Substitutions in a minibinder against a ribbon-helix-helix antitoxin

The target was a ribbon-helix-helix domain protein from Bacteroidales, the antitoxin component of a toxin-antitoxin system.

Target sequence: MGRNKFAQKEIDEISRLLRLKNAGNRKQQKEIRHELRVEYEFNISDFNEQGKAFGPDELRLALDRGAIEVLDDATIADMKAKRLRDKAHDEALRQRESPADATTDWQQVMKEWESWQARQPAKPAVSPEEPTA

Starting binder sequence: SSAEEIAAKLVEDILEEVRKGSEKGIFKAFAKEMKKAAEHGPEAFQLVVQFFKILARHSSRRFMEKLVDEVAKYSAPEVVNYLDNIVDDHFERQ

Co-folded model of the target and the binder:
Amino acid sequence: MGRNKFAQKEIDEISRLLRLKNAGNRKQQKEIRHELRVEYEFNISDFNEQGKAFGPDELRLALDRGAIEVLDDATIADMKAKRLRDKAHDEALRQRESPADATTDWQQVMKEWESWQARQPAKPAVSPEEPTA
Amino acid sequence: SSAEEIAAKLVEDILEEVRKGSEKGIFKAFAKEMKKAAEHGPEAFQLVVQFFKILARHSSRRFMEKLVDEVAKYSAPEVVNYLDNIVDDHFERQ
């Protein structure tokens, strides 16, 4: 899992990278997403729920709603040290390989899809049609 | 509801292409329904995205990348970027 707690300097650099990503072509976007994951353990998909290009404005909204927290440098340093120890421990215990050419397991896909749909809350009884723009 | 109808249509079309053994058909069916969902609204979009996430858990990275390549033929760059995020985050997680 990615981080959701950062120092202000980290947020500033993540914001800069997000702006560069949105200005780039698809290949540049992939490279910058990789940099965000490697340098900051920042996974855009953890915070991007609306299908827009995730940029500095979306980062600010995530901060405003508390999905991402800004903490002081000392607290972040301690958190990063703990994450590094935990990651090294997990690596030592787990050596798994993902099959590069695994064929899609459509039975599992459909089983999980049906299970996911069954867990969705029932929509409330619809009042008048929602207004369209 | 149109959102649920779009998701049901997607699954129906994909299963038909799976029965035919048509990988290209699967990609095209997904790409067309993703376009419809994105145009319809956030509820339909999120249903199709959820199916995509489930699909990523049971598919190779190469399959998922080809799928997004097909989406890129029909959908806006923002949709493509969103799906690329999901693929990259899923397969590069530690």
């Amino acid at each position: 899992m990615g981080r959701n707690k950062f120092a202000q300097k980290e947020i500033d650099e993540i914001s800069r990278l997000l702006r560069l990503k949105n200005a780039g072509n698809r290949k540049q976007q992939k490279e910058i997403r990789h940099e965000l994951r490697v340098e900051y353990e920042f996974n855009i998909s953890d915070f991007n729920e609306q299908g827009k290009a995730f940029g500095p404005d979306e980062l600010r909204l995530a901060l405003d709603r508390g999905a991402i927290e800004v903490l002081d440098d000392a607290t972040i340093a301690d958190m990063k040290a703990k994450r590094l120890r935990d990651k090294a421990h997990d690596e030592a215990l787990r050596q798994r390989e993902s099959p590069a050419d695994a064929t899609t397991d459509w039975q599992q896909v459909m089983k999980e899809w049906e299970s996911w749909q069954a867990r969705q809350p029932a929509k409330p009884a619809v009042s008048p049609e929602e207004p369209t723009a | 509801s149109s959102a649920e109808e779009i998701a049901a249509k997607l699954v129906e079309d994909i299963l038909e292409e799976v029965r035919k053994g048509s990988e290209k058909g699967i990609f095209k069916a997904f790409a067309k329904e993703m376009k419809k969902a994105a145009e319809h609204g956030p509820e339909a979009f999120q249903l199709v995205v959820q199916f995509f996430k489930i699909l990523a858990r049971h598919s190779s990275r190469r399959f998922m990348e080809k799928l997004v390549d097909e989406v890129a033929k029909y959908s806006a760059p923002e949709v493509v970027n969103y799906l690329d995020n999901i693929v990259d985050d899923h397969f590069e997680r530690q």

Every structure and binding outcome here was predicted by computation, and none was measured.

The first mutant changed binder valine 68 to alanine and tyrosine 82 to arginine, a pair predicted to be binding-neutral. Tyr82 had packed against target Asn48 and Gly51 and hydrogen-bonded to the Asn48 backbone, whereas arginine only grazed Gly51. Position 68 stayed at the edge of target Arg26. The tyrosine's contacts therefore seemed dispensable. The starting design remained the template, the best design so far and the basis of the next mutant.

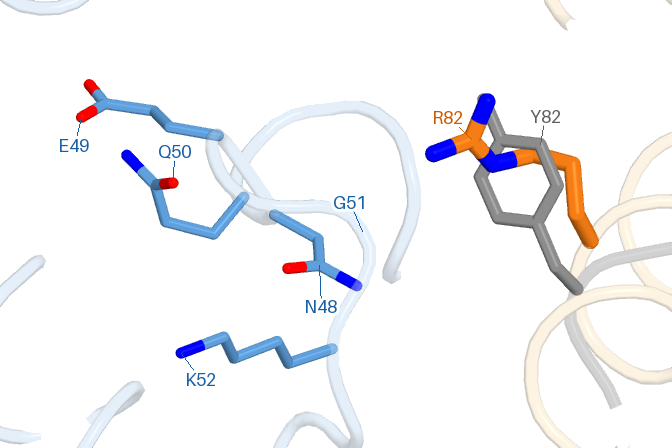
Tyrosine 82 to arginine near target Asn48 and Gly51, with the old side chain gray, the new one orange and target residues blue. These views use one predicted model apiece and draw its polar contacts as dashes; the discussion ignores those that don't recur across predictions.

With phenylalanine 51 changed to aspartate and arginine 93 to glutamine, predicted binding was severely compromised. Phe51, in the binder's third helix, had rested against target Val109 and Trp113, while Arg93 had no consistent partner. The mutant could not be placed reliably on the target. The cost of burying a charge among hydrophobic groups was the likeliest cause, although the substitutions were not separated.

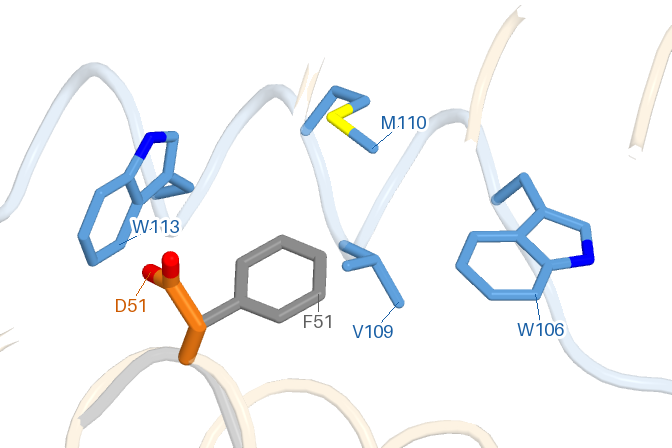
Phenylalanine 51 to aspartate, laid onto the template's pose beside target Trp106, Val109, Met110 and Trp113.

For tyrosine 82 to glutamine with asparagine 85 to methionine, the computed verdict was improved binding. Both lay in the binder's fifth helix. Gln82 gave up the contacts with target Asn48 and only brushed Gly51. Met85 lost asparagine's hydrogen bond to target Arg33 but still lay against Arg33 and Ile44. A flexible nonpolar side chain may have better suited the isoleucine and the arginine's aliphatic stem. This mutant became the template.

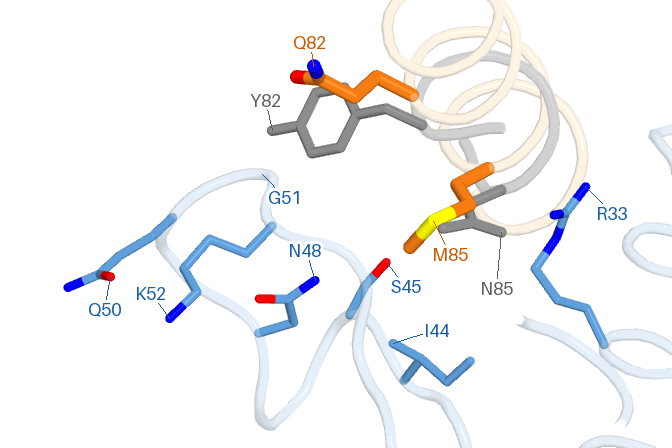
Asparagine 85 to methionine and tyrosine 82 to glutamine, with target Arg33, Ile44, Asn48 and Gly51.

Where glutamine 82 was changed to threonine and aspartate 84 to glutamine, modelled affinity slipped. Position 82 remained marginal to the interface. Asp84 had formed salt bridges with target Arg26 and Lys30, and glutamine offered only a hydrogen bond to Arg26. Removing a negative charge beside these basic residues plausibly explained the decline.

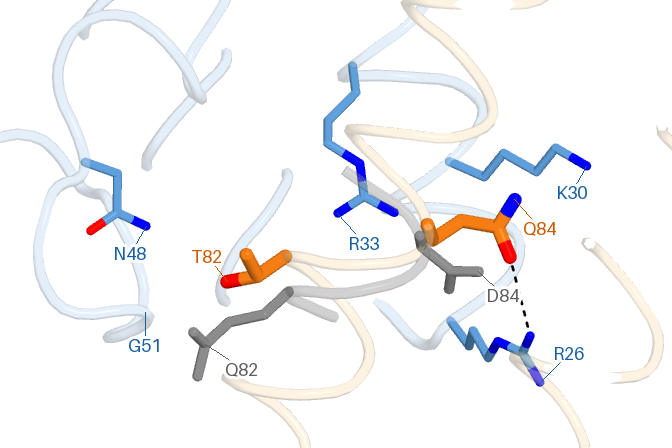
Aspartate 84 to glutamine and glutamine 82 to threonine, with target Arg26, Lys30, Arg33, Asn48 and Gly51.

Serine 60 to glutamate, together with aspartate 84 to glutamine, was a large loss for predicted binding. Position 60, in a binder loop, exchanged faint contact with target Asp101 and Ala102 for faint contact with Thr103. This time Gln84 held no stable contact, and binder Asp89 also lost its bonds to target Arg37 and Ser45. The fifth helix appeared to have loosened its hold, though the share due to each substitution was unclear.

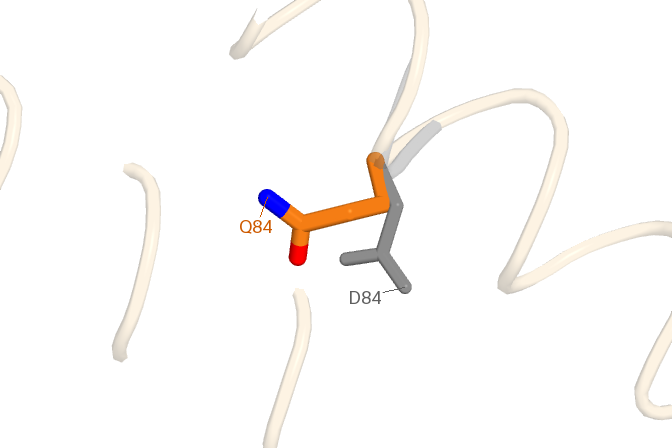
Aspartate 84 to glutamine, with the template laid onto the mutant's pose and no target residue near enough to draw.

Changing phenylalanine 45 to lysine and methionine 85 to asparagine was expected to compromise binding. Neither side chain at binder position 45 engaged the target steadily. Asn85 still met target Arg33 but no longer packed against Ile44, which pointed to position 85 as the more likely source of the loss.

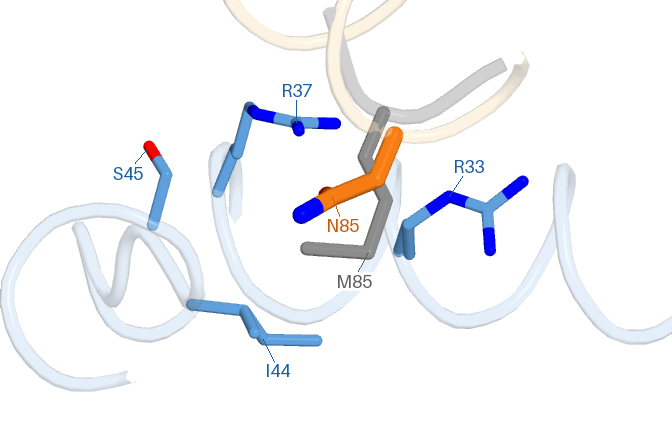
Methionine 85 to asparagine, with target Arg33, Arg37, Ile44 and Ser45.

The verdict on isoleucine 14 to leucine with aspartate 84 to alanine was worse predicted binding. Ile14, in the binder's first helix, had packed against target Trp106, and the differently branched leucine did not keep that contact. Alanine removed the salt bridges to target Arg26 and Lys30, and binder Asp69 and Val80 also lost hold of Arg26. Either substitution could have been responsible.

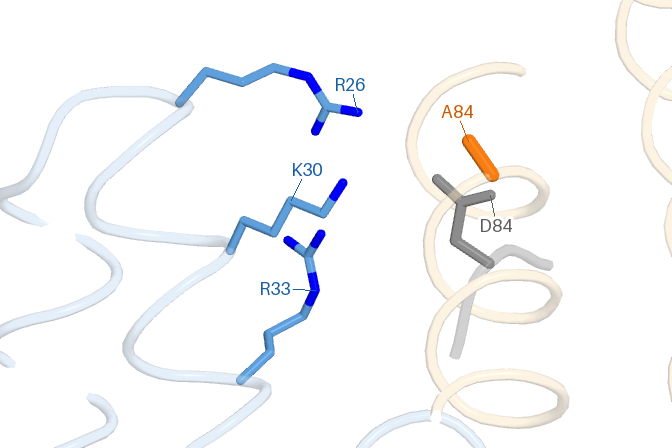
Aspartate 84 to alanine, with target Arg26, Lys30 and Arg33.

When arginine 57 went to methionine and glutamate 92 to arginine, computed affinity fell. Each removed a salt bridge, that of binder Arg57 with target Glu112 and that of binder Glu92 with target Arg37. Met57 scarcely reached Glu112, while Arg92 still lay against Arg37, setting like charges together. Poorer charge pairing at one or both sites was the probable cause.

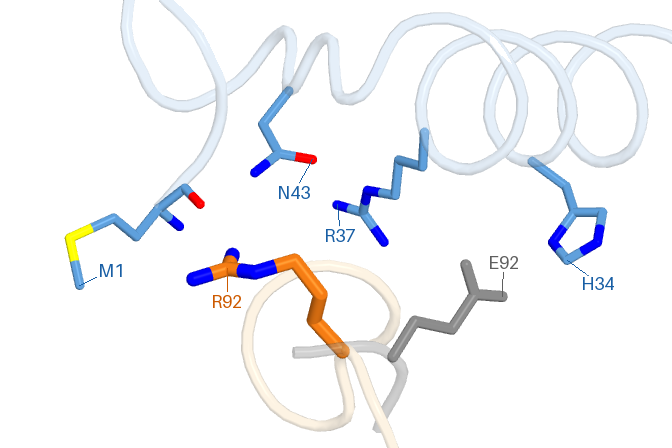
Glutamate 92 to arginine, with target His34, Arg37 and Asn43.

Valine 18 to isoleucine with histidine 58 to arginine was binding-neutral in the prediction. Ile18 packed against target Trp106 as valine had. Arg58 kept the backbone hydrogen bond to target Asp105 and the packing against Gln108 and Val109, and it replaced a hydrogen bond to Glu112 with a salt bridge. The new residues seemed to do much the same work as the old, and neither was carried forward.

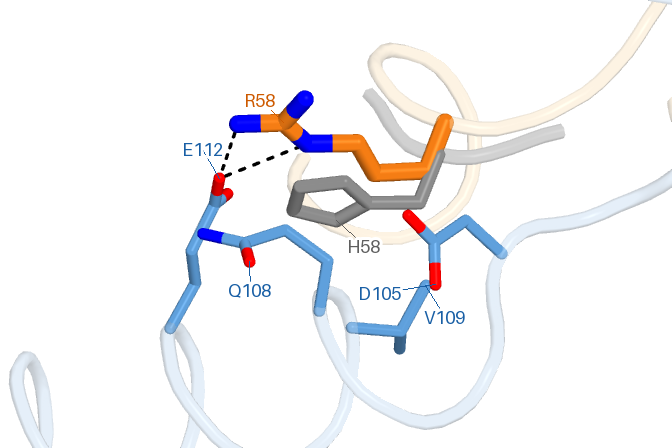
Histidine 58 to arginine, with target Asp105, Gln108, Val109 and Glu112.

With alanine 72 changed to valine and aspartate 88 to asparagine, binding was predicted to suffer. Valine, like alanine, only skimmed target Arg26. Asn88 lay against target Arg33 but lacked the charge for aspartate's salt bridge. The binder also shifted on the target, and its Asp84 parted from target Lys30. Since asparagine and aspartate are similar in size, the lost charge was a reasonable suspect.

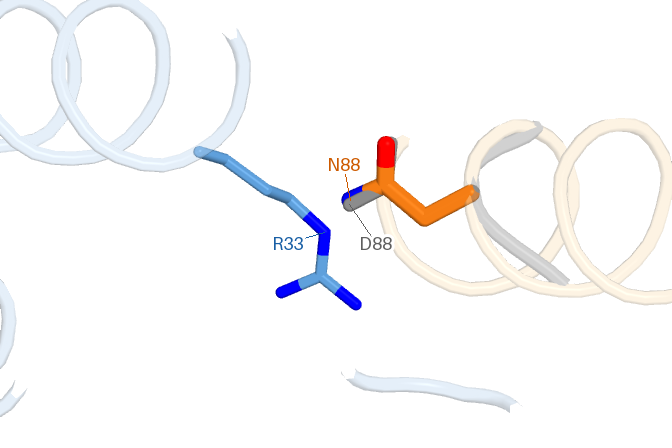
Aspartate 88 to asparagine near target Arg33, with the template laid onto the mutant's pose.

For leucine 15 to methionine alone, the computed verdict was steady binding. Leu15 had packed against target Met110, and methionine reached both Met110 and Trp106. The position evidently tolerated another hydrophobic side chain of similar size, but the added contact brought no clear benefit, and the template kept its leucine.

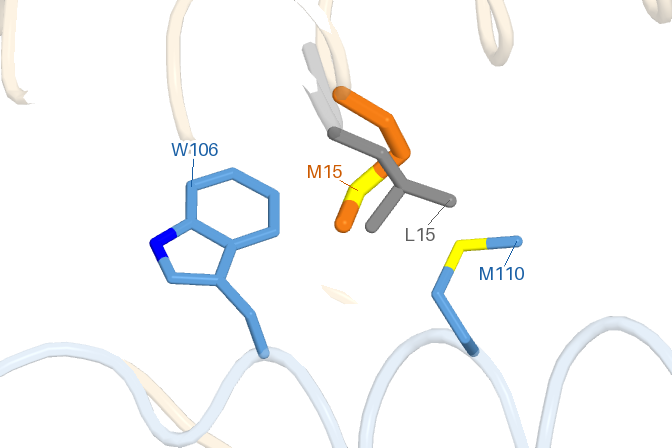
Leucine 15 to methionine, with target Trp106 and Met110.

Where phenylalanine 51 was changed to leucine, predicted affinity was preserved. Leucine no longer packed against target Val109 but stayed against Trp113. Set beside the earlier aspartate mutant, this suggested that position 51 needed hydrophobic character more than an aromatic ring. The template was unchanged.

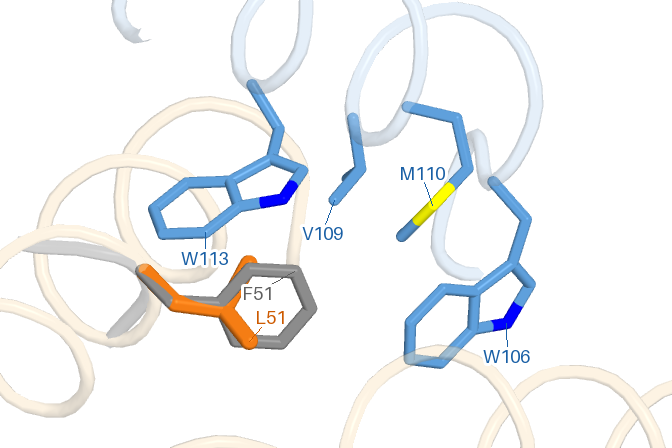
Phenylalanine 51 to leucine, with target Trp106, Val109, Met110 and Trp113.

Valine 18 to tryptophan with methionine 85 to glutamine was a loss for modelled binding. Trp18 still met target Trp106, and Gln85 kept the packing against target Arg33 and Ile44 while adding a hydrogen bond to Ser45. The contacts alone did not explain the result. Excess bulk at position 18 and greater polarity at position 85 were both possible causes.

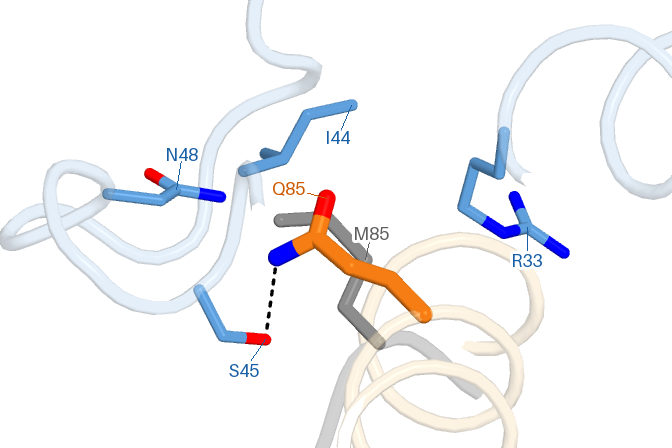
Methionine 85 to glutamine, with target Arg33, Ile44, Ser45 and Asn48.

Made on its own, methionine 85 to asparagine was expected to weaken binding. In this model Asn85 retained contact with target Arg33 and Ile44 and gained hydrogen bonds to Arg37 and Ser45. This single substitution showed that the predictions preferred methionine here despite those bonds. An amide must shed water to enter an interface, and its new hydrogen bonds may not have repaid that cost.

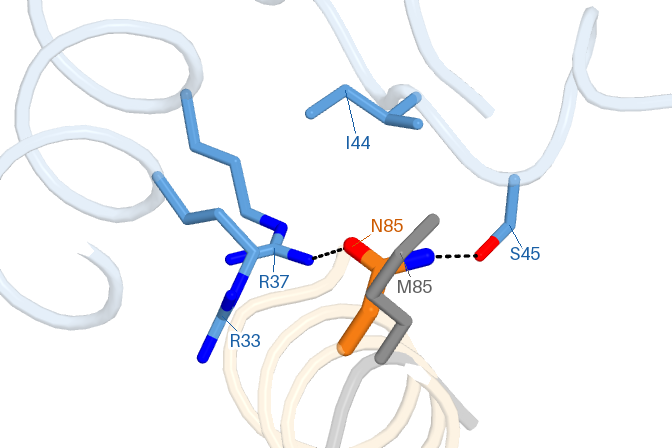
Methionine 85 to asparagine, with target Arg33, Arg37, Ile44 and Ser45.

The computed verdict on glutamine 82 to asparagine with glutamate 92 to methionine was worsened binding. Asn82 made only glancing contact with target Gln50 and Gly51. Met92 lost both the salt bridge and the packing that glutamate had made with target Arg37. Like the earlier arginine mutant, this was consistent with a preference for an acid at position 92.

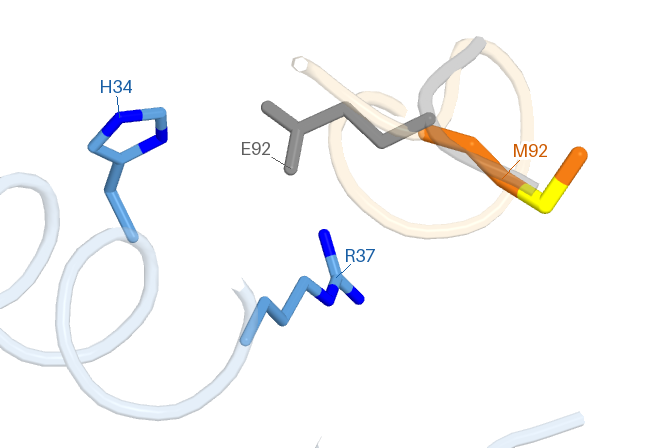
Glutamate 92 to methionine, with target His34 and Arg37.

When valine 18 went to alanine and alanine 72 to glutamate, predicted affinity climbed. Ala18, though smaller, still packed against target Trp106. Glu72, in the binder's fourth helix, formed a salt bridge with target Arg26, which alanine had hardly reached. The new charge pair was the more evident explanation, but a contribution from Ala18 could not be excluded. Both substitutions entered the template.

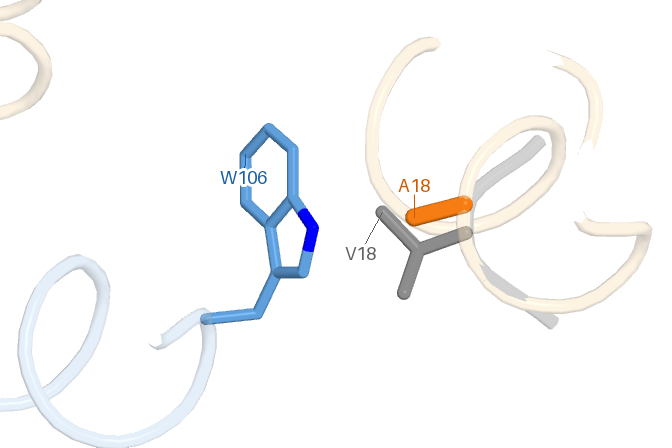
Valine 18 to alanine, with target Trp106.

Aspartate 88 to glutamate was a gain for predicted binding. In the template, Asp88 had bridged to target Lys30 and Arg33, whereas Glu88 paired only with Arg33. Binder Asp84 also lost its salt bridge to Lys30, but binder Arg61 no longer sat close to that like-charged lysine. The longer acid may have met Arg33 with better geometry, or the eased repulsion may have helped; the contacts did not settle the matter. The substitution was kept.

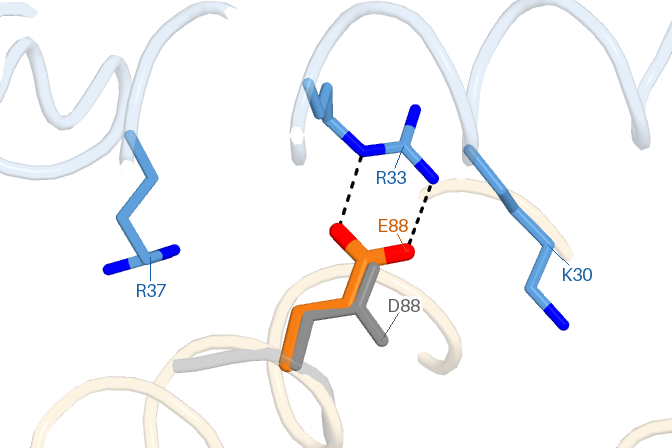
Aspartate 88 to glutamate, with target Lys30, Arg33 and Arg37.

This last mutant was the best design overall and was predicted to bind far better than the starting binder, from which it differed by Ala18, Glu72, Gln82, Met85 and Glu88.

Final binder sequence: SSAEEIAAKLVEDILEEARKGSEKGIFKAFAKEMKKAAEHGPEAFQLVVQFFKILARHSSRRFMEKLVDEVEKYSAPEVVNQLDMIVEDHFERQ

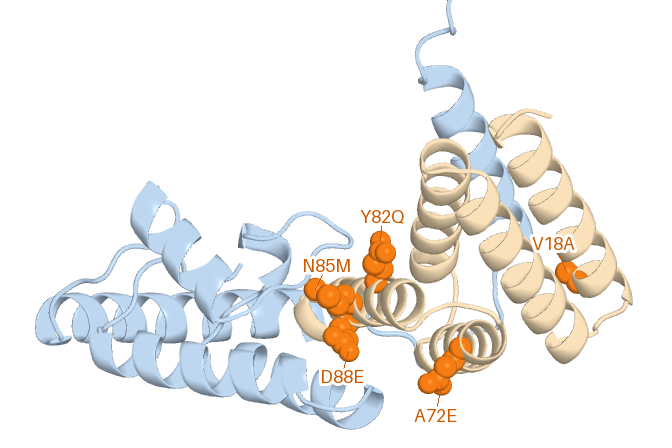
The whole final complex, with the target pale blue, the binder pale orange and the side chains that differ from the start as orange spheres.

The predictions favored a binder that matched two different surfaces of the target. One was the hydrophobic helical face formed by target Trp106, Val109, Met110, Trp113 and Trp116. It was covered by nonpolar side chains at binder positions 7, 11, 14, 15, 18, 26, 47, 51, 54, 55 and 63, with binder Arg57 and His58 engaging target Glu112 at its edge. Methionine at 15 and leucine at 51 were tolerated, and alanine sufficed at 18.

The other surface was basic, and there the predictions favored acids on the binder: Asp69, Glu72 and Asp84 facing target Arg26, Glu88 facing target Arg33, and Asp89 and Glu92 facing target Arg37. Glutamate was preferred to aspartate at 88, and methionine to asparagine at 85, against target Arg33 and Ile44. The changes to avoid, as inferred mostly from paired substitutions, were a charge at 51, an amide at 85, and removal of the acid at 84, 88 or 92.